An aspartate on one helix of the target, a bacterial DUF3144 domain-containing protein, lay where the CDR2 and CDR3 loops of a designed nanobody came together. The structures and binding effects described here are model predictions, and experiments might show something different.

Target sequence: MSKNIDMDTLYKTADKFIDLANILAQEDKSGTVGSAFRFAAARYSAFELSLSNRDLAKEKEELKEELLKDYALMLDENLDVYIRHLREKAQQEKSQSKLKVFS

Starting nanobody: QVQLQESGGGLVQAGDSLRLSCAASGRTSSIYAVGWFRQAPGKEREFVAGINLRLDSTHYADFVKGRFTISRDNVKNTVYLQMNSLKPEDTAVYYCAAMLLPGYYNRPETYDYWGQGTQVTVSS

Modelled complex:
Amino acid sequence: MSKNIDMDTLYKTADKFIDLANILAQEDKSGTVGSAFRFAAARYSAFELSLSNRDLAKEKEELKEELLKDYALMLDENLDVYIRHLREKAQQEKSQSKLKVFS
Amino acid sequence: QVQLQESGGGLVQAGDSLRLSCAASGRTSSIYAVGWFRQAPGKEREFVAGINLRLDSTHYADFVKGRFTISRDNVKNTVYLQMNSLKPEDTAVYYCAAMLLPGYYNRPETYDYWGQGTQVTVSS
């Protein structure tokens, strides 16, 4: 069964979750917000699977493997984005430090 | 590359209003969010307000207490800070900044580009 996900809708919806997380984290720097975000994803995944025709008790390990594989791909892509961003930011900061304005 | 230019600062009286502008140029479609920060003499740069350009959601420091409003004009690639009921303690250089990827609005280190700043002075 092929999946037709509108990537623009996916990214905009994901941005809403991230924005909420960042709002909550402005006052809570303990790391709880990030952990809660990951926990919420696991809880919601289990809920969605509970509505499927899958037998959760029998298929638990298979379902877990499928979800972890998908998450790993997403994490790899996002880590690559941030690796490149941080490299570019470091280069930019060297250029800006040569033009002293205000610090 | 993104360039930011603030304008609209000046000398005003306590109780007055002032609107700051932050004009963006360059790769403006890459901007995720814009923030306003301020720095008074002898103090650290502090967050004032931020706007998420994907969601149009807005975020404010607690000291704003509804006196300031951040907004944007997509056609002009400009973000505004409307400052009402100004107080002498609002006196500072105001900076706009842009971040390219999701991050914390109230932390200067998450912002990738900064303007030169515009002075706001509020006399009693």

Residues are numbered sequentially along each chain, not by an antibody scheme. The aspartate was the target's Asp19, hydrogen-bonded to the binder's Ser57 and Tyr105. The site followed this helix from about Asp15 to Lys29 in the next loop, and took in a second helical stretch bearing Tyr82, His85, Lys89 and Gln92. Each trial made replacements in the binder and was compared with the template, the best design up to that point.

Trial 1, L101V/Y104K, lowered predicted affinity sharply. In the template's CDR3, Leu101 rested against the target's Val81, Tyr82 and His85, and Tyr104 against its Asn22 and Ala25. Valine has a shorter reach than leucine, and lysine exchanges a flat ring for a flexible, charged chain. Either might have loosened the fit, but the variant could not be placed reliably on the target.

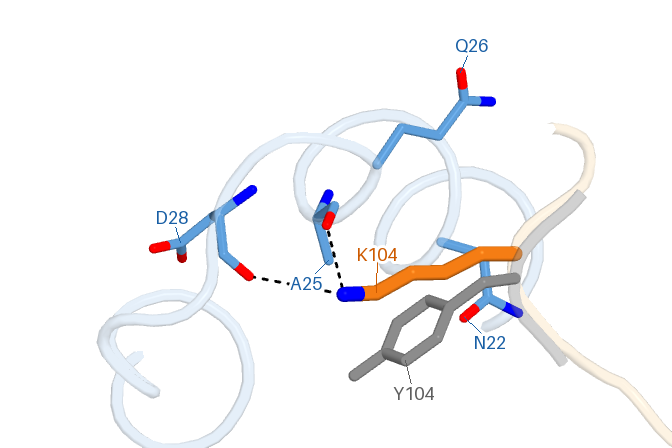
Y104K is shown near the target's Asn22, Ala25 and Gln26, with the old side chain gray, the new one orange and target residues blue. These views use one predicted model apiece and draw its polar contacts as dashes; the text counts only contacts that most of the models share.

Trial 2, L100N/G103L, made the nanobody much less likely to bind, by the model. Both CDR3 residues had only grazed the target, Leu100 at His85 and Gly103 at Asn22, yet no dependable complex emerged. Light contact need not mean spare room: glycine can allow a tight turn or close approach that leucine would obstruct.

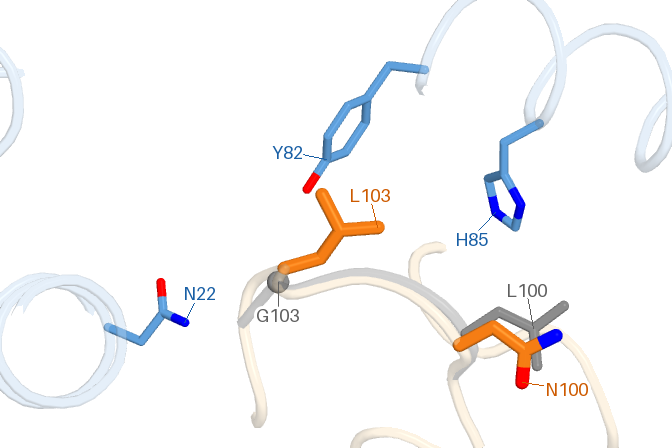
G103L and L100N appear with the target's Asn22, Tyr82 and His85.

With N52Y/L101I in trial 3, the modelled interaction became far weaker. The binder's Asn52, in CDR2, had just brushed the target's Asp19, and a tyrosine there could have crowded its neighbours. Isoleucine kept the size and nonpolar character of Leu101 while moving its branch point. The binding geometry was too uncertain to separate the effects.

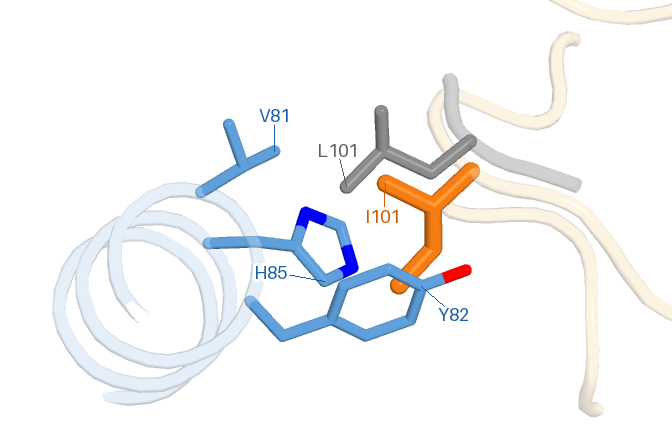
L101I is drawn beside the target's Val81, Tyr82 and His85.

Trial 4 introduced L101H/Y113R, and predicted affinity fell. Histidine put a polar ring where leucine had met the target's Val81, Tyr82 and His85. Arginine replaced a CDR3 tyrosine that lay against the target's Gln92, adding positive charge in the vicinity of Lys89. Either could have been unfavourable, although the model offered no firm arrangement to inspect.

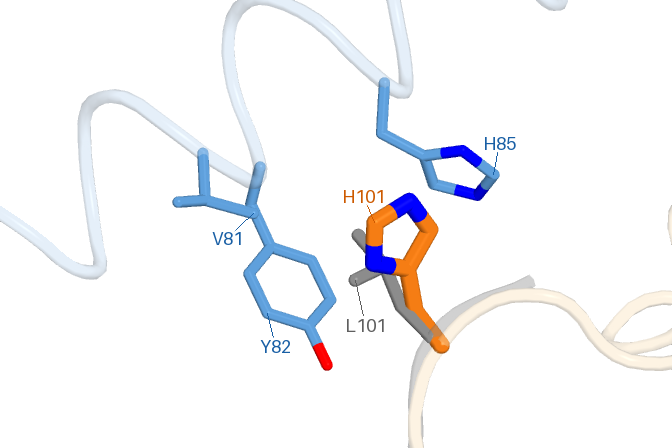
L101H is shown with the target's Val81, Tyr82 and His85.

L55W/H59R, in trial 5, greatly weakened the modelled interaction. In CDR2, Leu55 had lain across the target's Asp15, Lys16 and Asp19, while His59 touched its Ile23. Both replacements were larger, so crowding against the helix is a plausible explanation, but the variant's position remained unresolved.

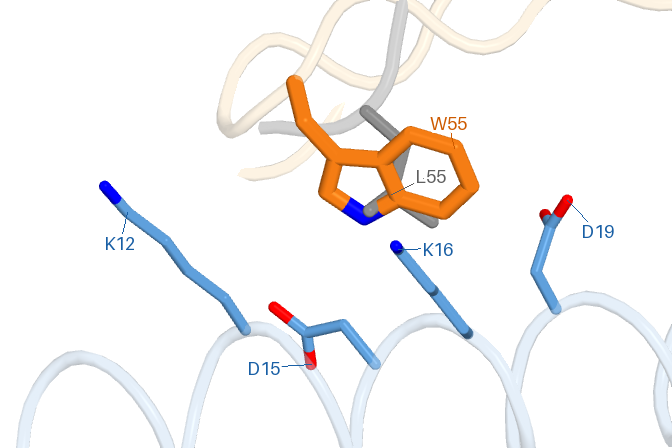
L55W appears alongside the target's Lys12, Asp15, Lys16 and Asp19.

For S57L/L101R in trial 6, predicted affinity was much lower. Leucine could not supply the hydrogen bond that the binder's Ser57 had made to the target's Asp19, and arginine brought a long, charged side chain to the patch around the target's Tyr82. No trustworthy complex was obtained.

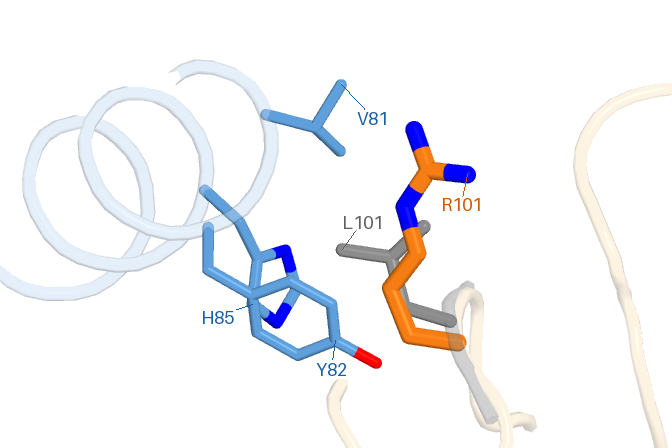
L101R is drawn against the target's Val81, Tyr82 and His85.

Trial 7, G103I/Y113L, left the design far less likely to bind, by the model, and without a well-defined position on the target. The ring that had met the target's Gln92 was gone, and a branched side chain replaced the glycine near its Asn22. Together with trial 2, this suggested little room at binder position 103, though neither trial changed it alone.

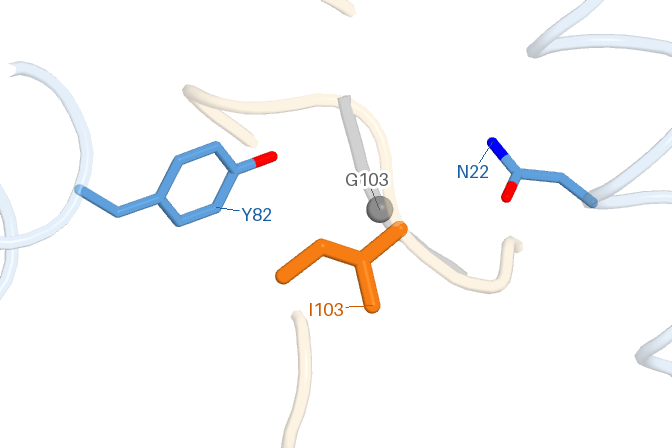
G103I is shown near the target's Asn22 and Tyr82.

Y105K/R107K gave a weaker modelled interaction in trial 8. In CDR3, Tyr105 had both leaned on the target's Asp19 and hydrogen-bonded to it. Lysine might pair with an aspartate, but cannot reproduce the ring's shape. At binder position 107, it preserved a positive charge that had sat close to the target's Lys29. The new contacts could not be established.

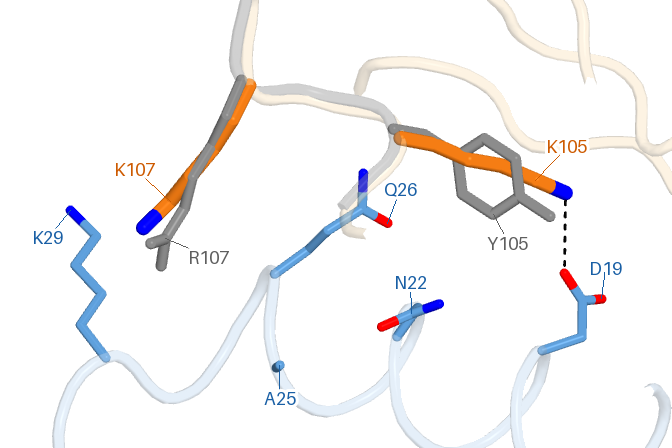
Y105K and R107K appear with the target's Asp19, Asn22, Gln26 and Lys29.

Trial 9, H59N/R107V, raised predicted affinity. Where histidine had rested on the target's Ile23, the binder's Asn59 formed a hydrogen bond to Gln26. Val107 still lay against the target's Lys29 but lacked arginine's charge, which probably relieved repulsion. Elsewhere, the binder's Asn52 gained a hydrogen bond to Asp19, Tyr104 reached Lys29 and Tyr105 reached Asn22, while Asp112 lost a backbone hydrogen bond to Gln92. Either replacement could have contributed, and both entered the template.

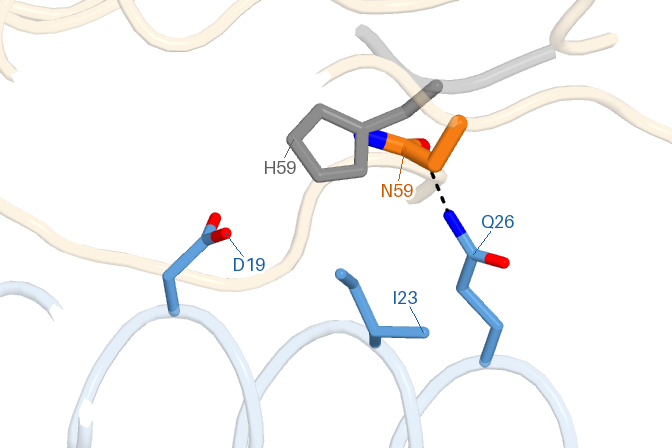
H59N is drawn with the target's Asp19, Ile23 and Gln26.

After Y105N/N106H in trial 10, predicted affinity was lower. The binder's Tyr105 had covered the target's Asp19, Asn22 and Ile23; the smaller asparagine only skimmed Asn22 and Gln26 and made no hydrogen bond to Asp19. His106 touched the target's Gln26 and Lys29 but lacked the hydrogen bonds that Asn106 had made to them. The binder's Tyr104 and Val107 also lost contact with Lys29, suggesting that this part of CDR3 sat less snugly.

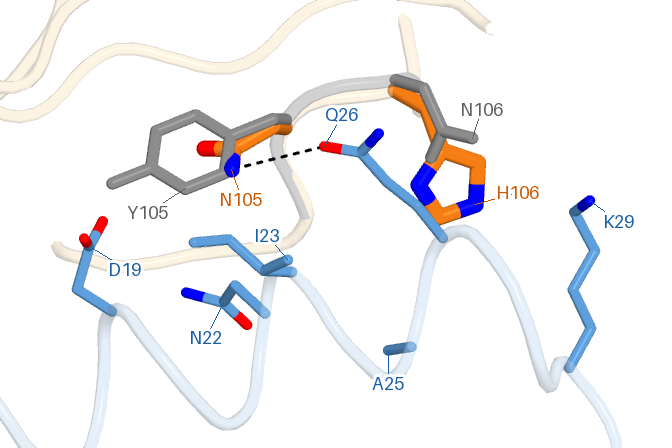
Y105N and N106H are shown beside the target's Asp19, Asn22, Ile23, Gln26 and Lys29.

In trial 11, L101F/P102M made the modelled interaction much weaker. The binder's Pro102 had nestled against the target's Ile18, with its backbone hydrogen-bonded to Tyr82. Methionine would relax that backbone's constraint, while phenylalanine at 101 would demand more space than leucine. Both remain conjectures, since the model settled on no reliable complex.

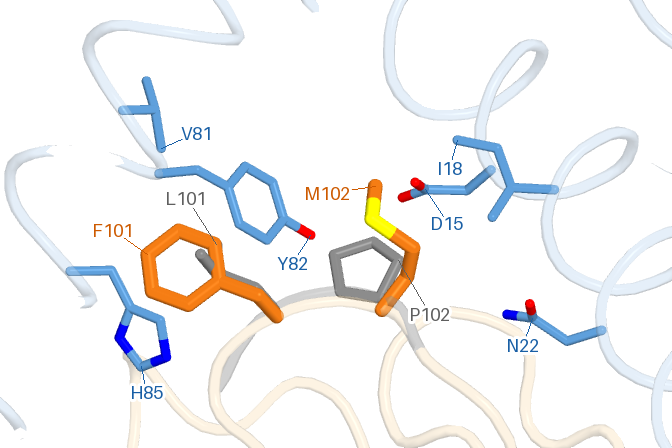
L101F and P102M appear among the target's Ile18, Val81, Tyr82 and His85.

L55I/E109I, in trial 12, made the nanobody more likely to bind, by the model. Ile55 met the target's Asp15, Lys16 and Asp19 just as leucine had. In CDR3, Ile109 kept the hydrogen bond to the target's Lys89, which used the binder's backbone and so did not require glutamate. These unchanged contacts did not explain the gain. Both replacements were carried forward.

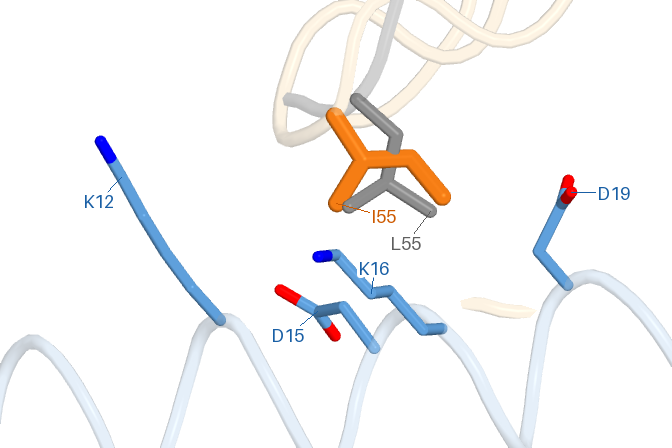
L55I is drawn near the target's Lys12, Asp15, Lys16 and Asp19.

Trial 13 tested N59K/D112N, and predicted affinity dropped steeply. The binder's Asp112, in CDR3, had made a salt bridge with the target's Lys89 and a hydrogen bond to His85. Asparagine has nearly the same shape but no charge to sustain a salt bridge. Lysine at 59 also removed the amide that had bonded to the target's Gln26. With the variant's placement uncertain, neither could be singled out.

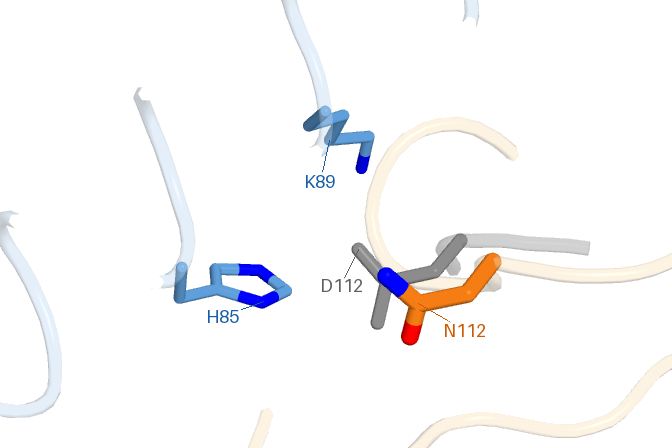
D112N is shown with the target's His85 and Lys89.

With L101I/N106D in trial 14, the modelled interaction grew stronger. Asp106 stayed against the target's Gln26 and traded asparagine's hydrogen bonds for a salt bridge with Lys29, a plausible source of the gain. Ile101 retained the target's Tyr82 and His85 but not Val81. The binder also lost the contact of Tyr32 with Asp15 and the hydrogen bond from Asn52 to Asp19. Both replacements joined the template. Because isoleucine was accommodated here, N52Y became the likelier cause of the result in trial 3, although the templates differed.

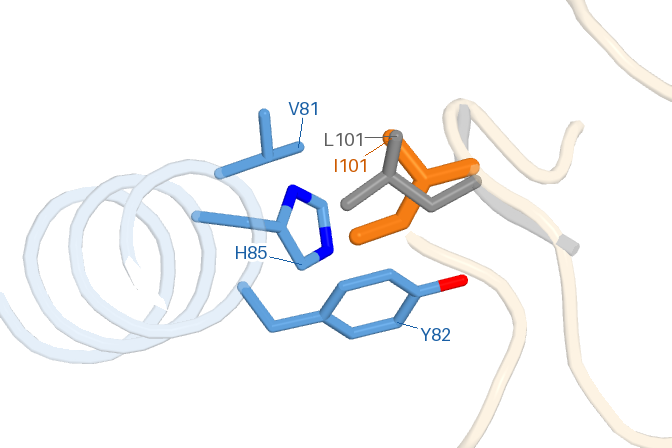
L101I appears beside the target's Val81, Tyr82 and His85.

Trial 15, I101S/V107Q, gave much lower predicted affinity. The small, polar Ser101 still touched the target's Tyr82 but no longer His85, whereas Gln107 kept valine's contact with Lys29. The binder's Leu100 also parted from His85, and its Asn59 from Ile23 and Gln26. Losing nonpolar bulk at 101 may have unsettled the wider interface, though glutamine could have played a part.

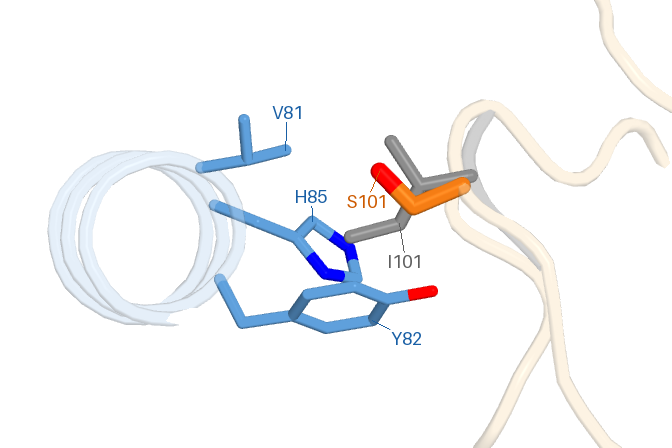
I101S is drawn with the target's Val81, Tyr82 and His85.

S57A/Y111L, in trial 16, made the design much less likely to bind, by the model, with no clear binding geometry. Alanine removed the hydroxyl through which the binder's Ser57 bonded to the target's Asp19. In CDR3, Tyr111 had bonded to the target's Lys89 through its backbone, which leucine could in principle also do, but its ring may have supported the loop.

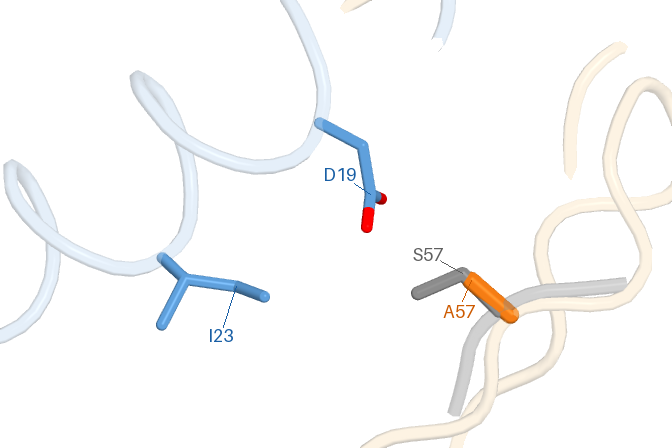
S57A is shown near the target's Asp19 and Ile23.

For Y105L/I109H in trial 17, the modelled interaction was far weaker. Leu105 made no lasting contact with the target, giving up tyrosine's hydrogen bond to Asp19 and its coverage of Asp19, Asn22 and Ile23. His109 preserved the backbone bond to the target's Lys89, so position 105 seemed the likelier cause. The binder's Asn52 regained its bond to Asp19, but Asn59 slipped off Ile23 and Pro102 off Ile18.

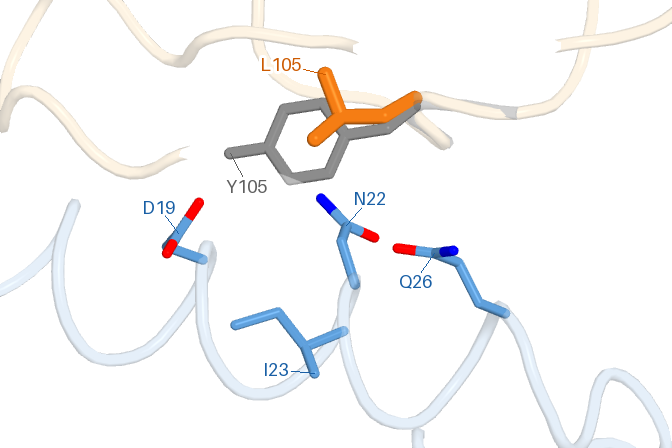
Y105L appears with the target's Asp19, Asn22, Ile23 and Gln26.

Trial 18, P102T/Y104H, greatly reduced predicted affinity. Threonine removed the rigid proline that met the target's Ile18 and Tyr82, and histidine offered a smaller, more polar ring than the tyrosine lying on its Ala25 and Lys29. Loop shape or surface fit may have suffered, but the variant could not be positioned with confidence.

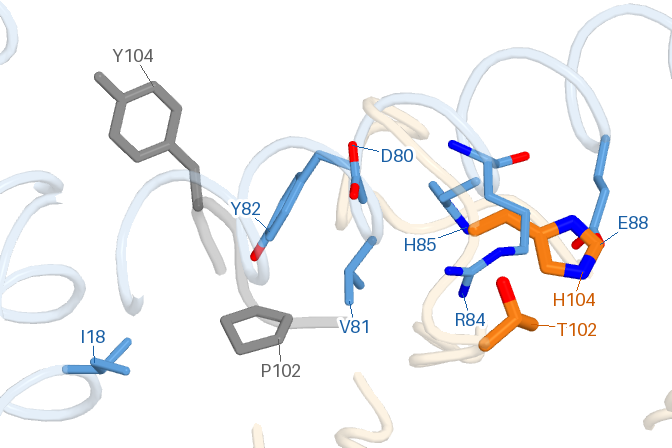
Y104H and P102T are shown with the variant overlaid on the template's pose, along with the target's Ile18, Val81, Tyr82 and His85.

The best design overall came from trial 14 and carried L55I/H59N/L101I/N106D/R107V/E109I. Its predicted affinity was far higher than that of the starting nanobody, and its interface was modelled with confidence.

Final nanobody: QVQLQESGGGLVQAGDSLRLSCAASGRTSSIYAVGWFRQAPGKEREFVAGINLRIDSTNYADFVKGRFTISRDNVKNTVYLQMNSLKPEDTAVYYCAAMLIPGYYDVPITYDYWGQGTQVTVSS

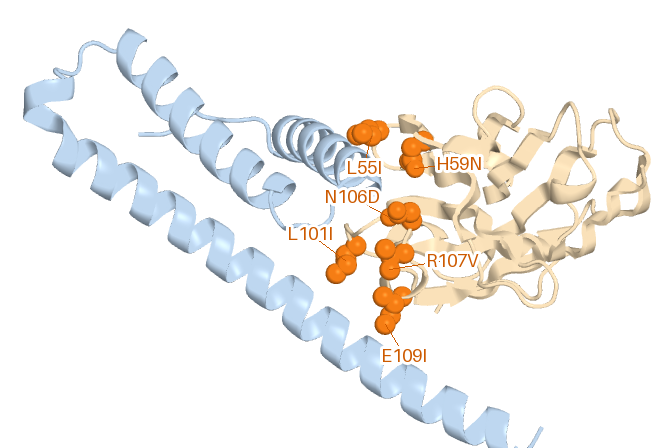
The whole final complex shows the target in pale blue, the binder in pale orange and the side chains that differ from the start as orange spheres.

Because every replacement was tested with another, the preferences at single positions are inferences. Along the target's first helix, the predictions favor a binder that serves Asp19 with hydroxyls: a small serine at 57 and a tyrosine at 105, whose ring also covers Asn22 and Ile23. They favor a medium aliphatic side chain at binder position 55, beside the Arg54 that pairs with the target's Asp15, and an asparagine at 59 to bond with the target's Gln26.

Against the target's Tyr82 and His85, the predictions favor isoleucine or leucine at binder position 101, followed by Pro102, Gly103 and Tyr104 to fit the loop along Ile18, Asn22 and Ala25. The target's lysines appear to want acidic partners, Asp106 for Lys29 and Asp112 for Lys89, with a neutral valine at 107. Binder position 109 bonds through its backbone and seems freer to vary. The predictions argue against positive charge beside these lysines, added bulk at 52, 55 or 103, a polar, shorter or larger residue at 101, and loss of the proline or the hydroxyls that meet Asp19.